User: The target is an SRPBCC family protein from Actinomycetota: MSTGSASITIDRPPAEVWAAIADITRMGDWSPECIAGRWVGGATGPAIGATFEGDNVAKLAGRTIKKWTTTSEVTACEPGAVFEFVAEGYTTWRYSFEAAGTGTRVTETFDYTAKGFMGFVYDKVLFRPKAMTKGMQRTLERVKAGLEHP

The starting binder is an antibody Fv: VH: QVQLVQSGAEVKKPGSSVKVSCKASGGISDSLIIGWVRQAPGQGLEWVGSVLFAYDKANYARKFQGRVTITADKSSNIAYMELTSLRFEDTAVYYCARALLFFDEASGILRLAGLDVWGQGTTVTVSS VL: QSALTQPPSASGSPGQSVTISCTGTYNDVEASRSVSWYQQHAGKVPKLMIFEVSIRASGVPDRFSGSKSGNTASLTVSGLQAEDEADYYCSSYLLDDDEFVFGGGTKLTVL

This is the structural model for those sequences.
């Protein structure tokens, strides 16, 4: 099974970087696909068991061709250290934060446990680590830019 | 665009086997998945199974598990579907089709999204 | 039998709109984003019209649209034309089973 990982150093303290990433209402600032995020089910912020929705679009030649909502549940939440959630019950997204001098080394990982035929296709056809790592790196770069150059 | 051309009609006796071919041409990639769908006379569409062409990795609908074998020969660009222990109810038109892959970046889910390029169909008649 | 239920027939007059339903379980329709629709004229091969619930296949006119609500997916054909007379099948890809399932089909008649 493939997992992917990307890392970046952001010149801000771990607590500040963590708070920006754990605020899923800012997902539209970082994600190329998610345009809005919101806490649901009585949740008001990051906490284990909190659920949130992301509104997503797919575009072709600049036109929106599909819209849908993704539901996620927070599974790890340690301010300044970790933020983790499971999207649609399938994909685990994890952010870890380590002090790096005056800044923070952020590591983003995903873990997709696909079975059977589609798991084989996933591993052999998508080249998941490379393609996902490029997208993850771009997301981390957007977070870095937003925090360092507000 | 990919084109799919199938082998000709077959008449078979009950208890025998049939092997239908599907030749792919026109821009074959490592992501090519060929699915097989059948349609009995006057009836709807029914999924049989698929093969990831470049790796000869097959998947079968539960109904056909144990009676069907789906393969791909990369050197000839031909996929095959073989159905054994034929019964009268296996009389149908058998189609091959290219399956679309869709990757949902928000959820990380990969799925087959539909069947966009179809072969012309192969009529298999099971008759005594 | 198919797990997806379609009405056996539908009809409309030229210029009107017709909606064909496709109802299944939560996993067949509401959770699945792989709902697709096929048009089949008599004696012809099926043609993909809609995939991923609402995305039109290449060359399919804008008068064909797809949607879903709860456990029901819908194909709407607006501005109905004589050439739209055909059988229509919905399908969903079931991720846990690695299979497509098909609806039983709807015969659309243009009056």

Where does it sit on the target?

Model: It covers a hydrophobic helical stretch, including target F117, M118, F120 and V121, and reaches strands and loops around K66, W68, E88 and Y90. Binder residues are marked HC (heavy chain) or LC (light chain) and numbered sequentially along each chain; unmarked residues are the target's. All structures and outcomes here are computed, and none is confirmed by experiment. Each mutant is compared with the reference, the best design so far.

User: Explain what LC Y93S with LC D98E does to binding.

Model: LC Y93 rests against M118, while LC D98 touches F117 and hydrogen-bonds to its backbone. The pair leaves predicted binding about unchanged. Serine loses M118, but the longer glutamate touches both F117 and M118 and bonds to their backbones, so loss and gain may cancel.

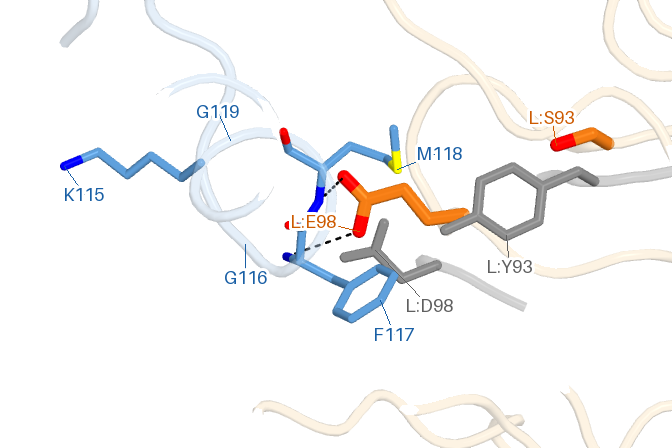
LC D98E and LC Y93S beside target F117 and M118, with old side chains gray, new ones orange and target residues blue. Here and below, any dashes link polar atoms that lie close in one sampled model; only those that persist from model to model count as bonds in the text.

User: Thinking about HC S107K. Worth it?

Model: HC S107, in CDR-H3, lies against E88 and makes a backbone hydrogen bond to T91. The swap is probably not worth it, as binding is predicted to fall. The mutant has no reliable placement on the target, so contacts cannot explain the drop.

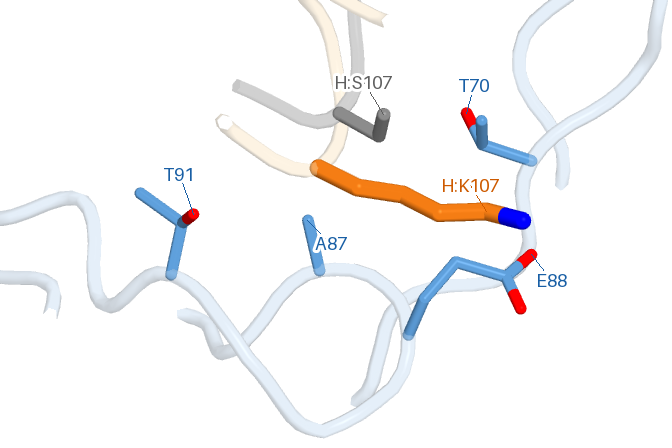
HC S107K near target T70, A87, E88 and T91.

User: Would HC Y55R with HC E105L be expected to bind less well than the reference?

Model: HC Y55, in CDR-H2, leans on F120 and K124, and HC E105 sits near the like-charged E33. Yes, weaker binding is predicted. The new arrangement is uncertain. Losing the aromatic contact may outweigh any relief of repulsion, but neither mutation is tested alone.

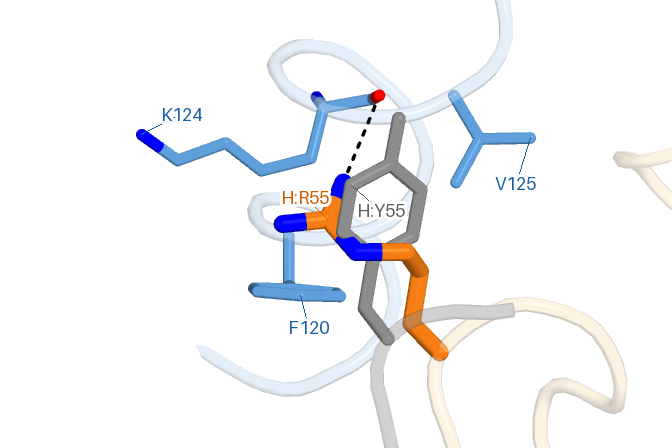
HC Y55R near target F120, K124 and V125.

User: Explain what HC G108D does.

Model: HC G108 only grazes T91, Y112 and Y122. Aspartate is predicted to impair binding. No dependable pose emerges, though a short, charged side chain may be costly to bury among these largely uncharged neighbours.

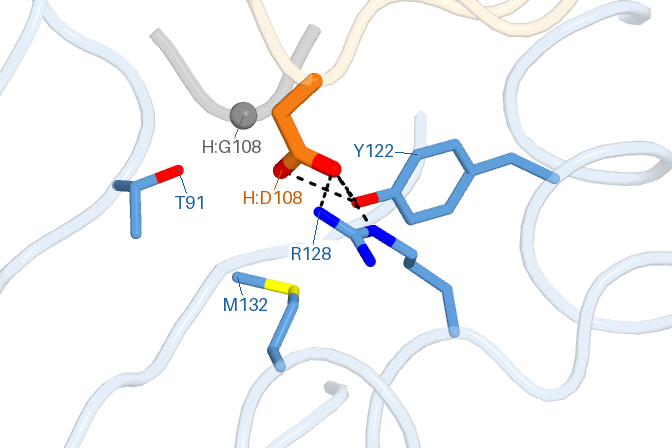
HC G108D near target T91, Y122, R128 and M132.

User: Is HC A106T worth making?

Model: HC A106 sits against N56. No real change in binding is expected. Threonine adds hydrogen bonds to N56 and, through the backbone, W93, and it touches T70. However, LC E52 loses its salt bridge to K66, which may offset those gains.

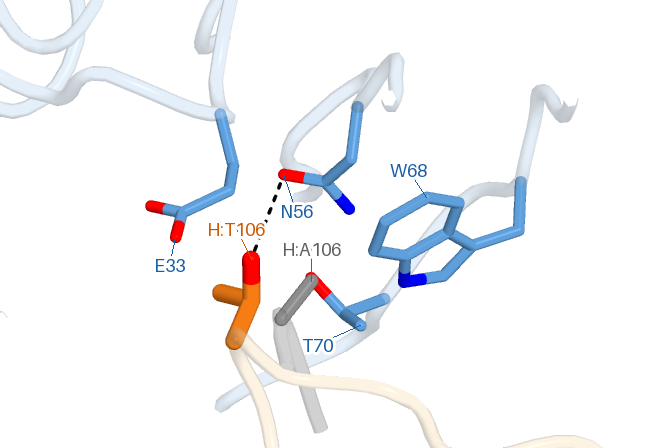
HC A106T near target E33, N56, W68 and T70.

User: Is weaker binding expected from LC R33M with LC D96M?

Model: LC R33 forms a salt bridge with E88, and LC D96 hydrogen-bonds to Y90. No, comparable binding is predicted. LC M33 merely brushes K66 and LC M96 finds no lasting partner, suggesting that the two polar links add little to the modelled interface.

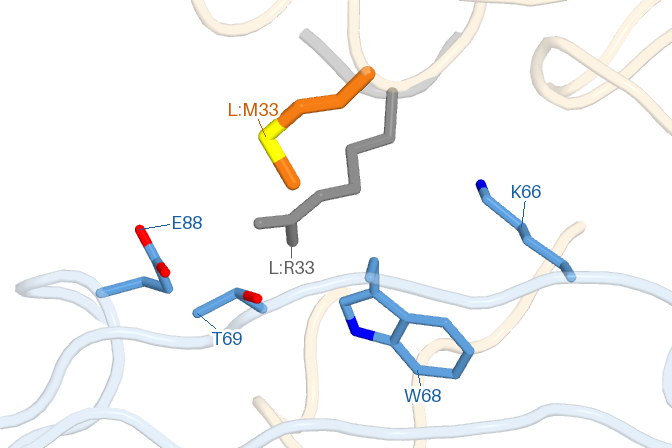
LC R33M near target K66, W68, T69 and E88.

User: What does LC I55D do to binding?

Model: LC I55, in CDR-L2, contacts I65 and K66. Predicted binding stays level. Aspartate exchanges that packing for a salt bridge with K66, apparently an even trade.

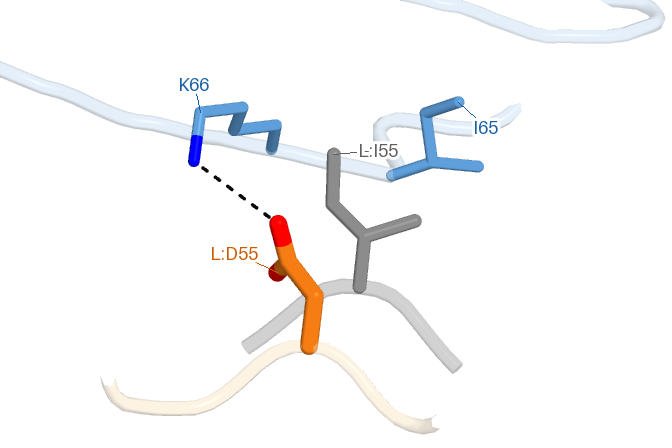
LC I55D near target I65 and K66.

User: Thinking about HC L52S with HC Y55D. Worth it?

Model: HC L52 nestles among F117, F120, V121 and V125, with HC Y55 alongside on F120 and K124. Probably not, since binding is predicted to fall. The mutant cannot be placed confidently, but two small polar residues would plausibly cover this greasy helix poorly.

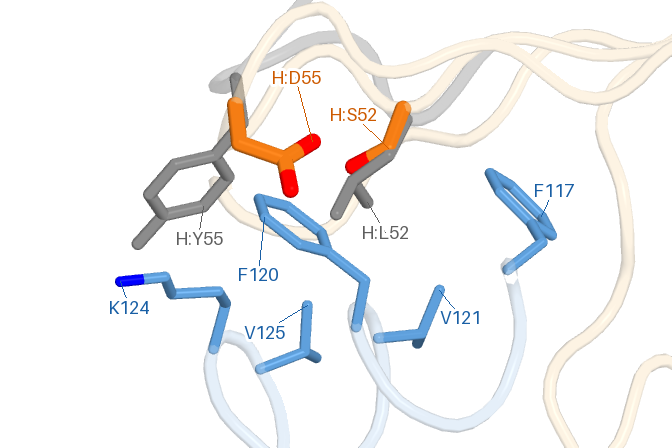
HC L52S and HC Y55D, laid onto the earlier design's pose, near target F117, F120, V121, K124 and V125.

User: Would HC D30H with LC L95G be predicted to bind less well than the reference?

Model: HC D30 skims V125, and LC L95 rests on Y90. No, similar binding is expected. Histidine only just reaches K124 and R128, and glycine gives up Y90, so neither original contact seems essential. The starting design remains the reference.

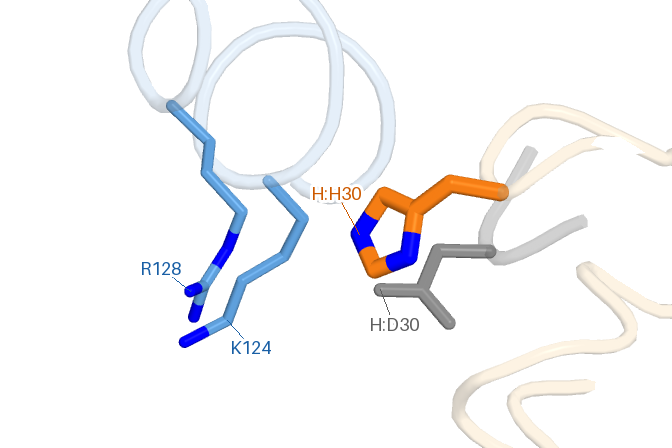
HC D30H near target K124 and R128.

User: Explain what HC I109T with LC A31F does.

Model: HC I109 lies against Y90, while LC A31 has no consistent target contact. Together the mutations greatly enhance predicted binding, and this mutant becomes the reference. Threonine keeps Y90, touches E88 and hydrogen-bonds to T91; phenylalanine only brushes E73 and E88.

Elsewhere in CDR-H3, HC D104 bonds to T70 and HC G108 makes a backbone bond to Y122. Like-charge encounters of HC E105 with E33 and HC R111 with K66 disappear, although HC D104 now approaches E88 and HC S107 loses its bond to T91. The loop probably seats better overall, but neither mutation can take sole credit.

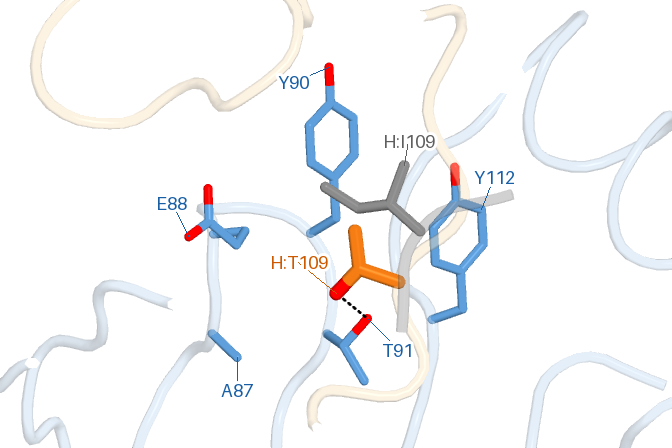
HC I109T near target E88, Y90 and T91.

User: Is LC I55E worth adding?

Model: In this reference, LC I55 makes only glancing contact with K67. No gain in binding is expected, nor any loss, so the reference stands. Glutamate is just as loosely engaged with K67, which suggests a peripheral position.

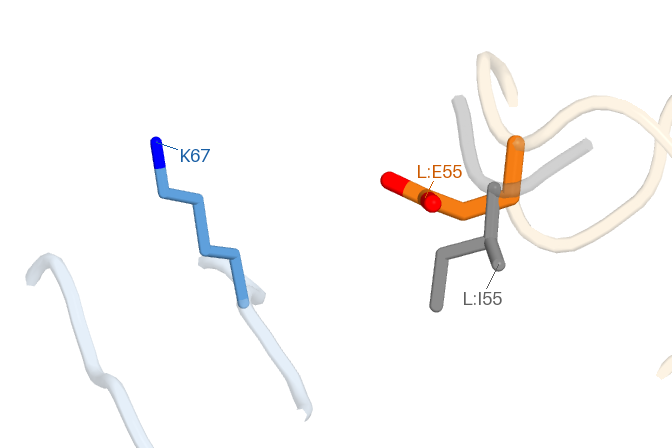
LC I55E near target K67.

User: Would weaker binding be expected from HC S107W with LC I55E?

Model: HC S107 now makes a backbone hydrogen bond to W93, and LC I55 grazes K67. No, better binding is predicted, and both mutations enter the reference. Tryptophan keeps the backbone bond, hydrogen-bonds to N56 and fits among M27, C34, T70, F85, A87 and W93. LC E55 has no stable contact and is neutral alone, so tryptophan is the likely cause. Its ring appears to fill a mostly hydrophobic pocket, which may also be why lysine fares poorly here in the starting design.

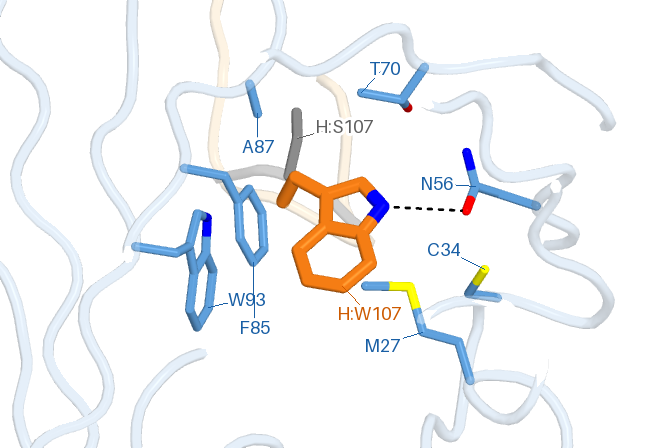
HC S107W among target M27, C34, N56, T70, F85, A87 and W93.

User: Explain what HC A106V does.

Model: HC A106 touches E33 and N56. Valine leaves modelled binding about the same and is not kept. It adds contact with W68, while HC E105 loses its packing against K66. As with threonine, a little extra bulk seems tolerated without benefit.

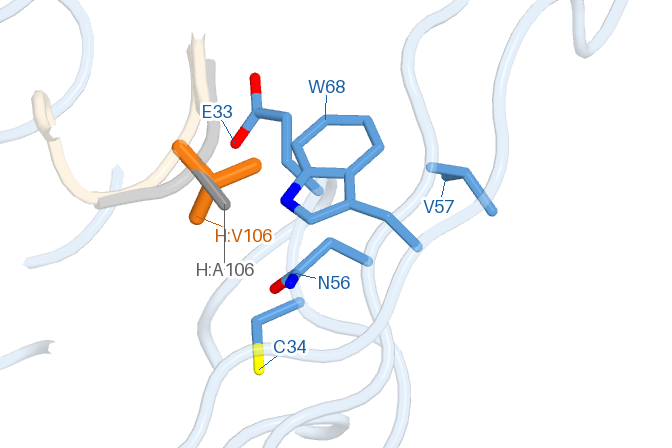
HC A106V near target E33, N56 and W68.

User: Thinking about HC G108K. Worth it?

Model: HC G108 makes backbone hydrogen bonds to T91 and Y122. Probably, yes: a gain in binding is predicted, and this mutant becomes the reference. Lysine keeps both bonds and stretches along W93, F110 and M132. No salt bridge appears, so the benefit probably comes from its long hydrocarbon segment, which aspartate lacks, although the two are tried in different references.

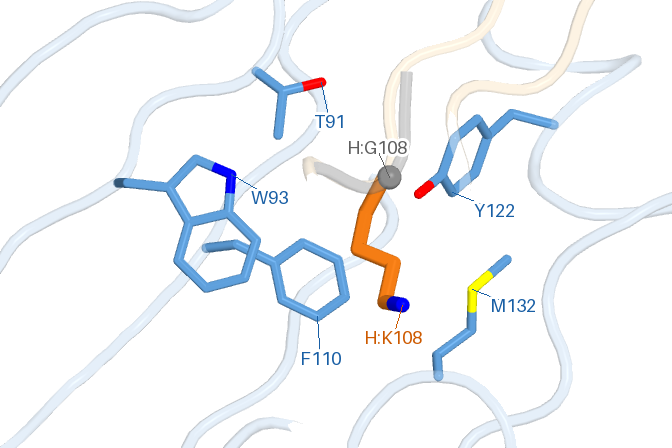
HC G108K near target T91, W93, F110, Y122 and M132.

User: Would HC I33M with HC Y55S be expected to bind less well than the reference?

Model: HC I33, in CDR-H1, touches F117 and V121. HC Y55 lies on F120 and K124 and hydrogen-bonds to the K124 backbone. Yes, weaker binding is predicted. Methionine retains only F117 and serine only F120. Thinner coverage of the helix is the likely reason, though the two effects cannot be separated.

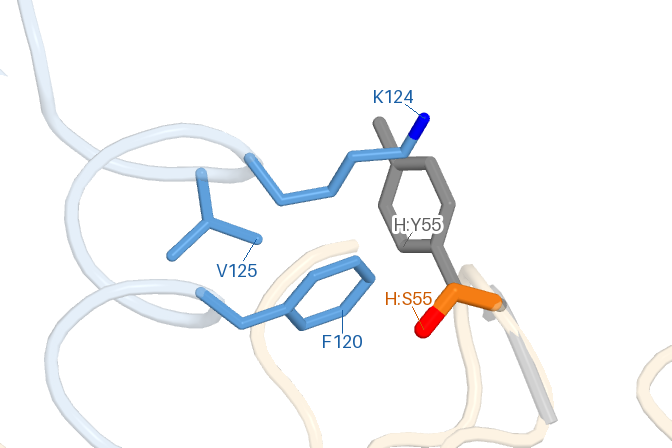
HC Y55S near target F120, K124 and V125.

User: Which design is best overall?

Model: The one carrying HC S107W, HC G108K, HC I109T, LC A31F and LC I55E. It is predicted to bind far better than the start, with a confidently modelled interface.

Its sequence is: VH: QVQLVQSGAEVKKPGSSVKVSCKASGGISDSLIIGWVRQAPGQGLEWVGSVLFAYDKANYARKFQGRVTITADKSSNIAYMELTSLRFEDTAVYYCARALLFFDEAWKTLRLAGLDVWGQGTTVTVSS VL: QSALTQPPSASGSPGQSVTISCTGTYNDVEFSRSVSWYQQHAGKVPKLMIFEVSERASGVPDRFSGSKSGNTASLTVSGLQAEDEADYYCSSYLLDDDEFVFGGGTKLTVL

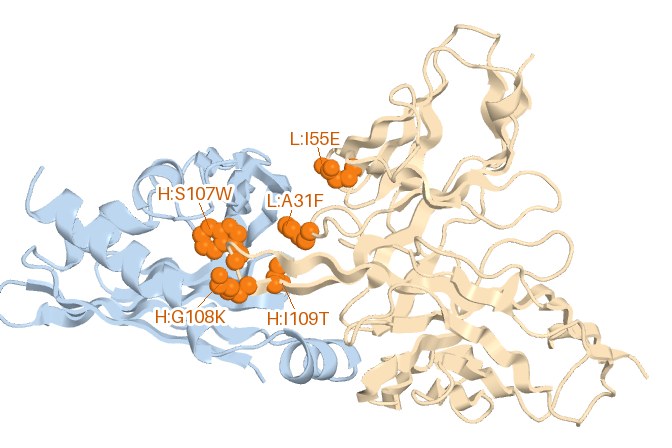
The whole final complex, with the target pale blue, the binder pale orange and side chains that differ from the start as orange spheres.

User: What does this target want from a binder?

Model: The predictions favor a CDR-H3 that fills the space between the target's strands and helices. That means a large aromatic at HC 107, a long side chain at HC 108 reaching W93, F110 and M132, and perhaps a small hydrogen-bonding residue at HC 109, seen only together with LC A31F. They also favor keeping hydrophobic or aromatic cover on the helix from F117 to V125, supplied by HC I33, HC L52 and HC Y55 alongside the unchanged HC L110.

HC 106 tolerates the small side chains tried, and the tested LC contacts look replaceable. The changes to avoid, on these predictions, are lysine at HC 107, aspartate at HC 108, and small polar or charged replacements in the CDR-H2 patch, where every mutant lacking HC Y55 fares worse, though always with a second mutation present.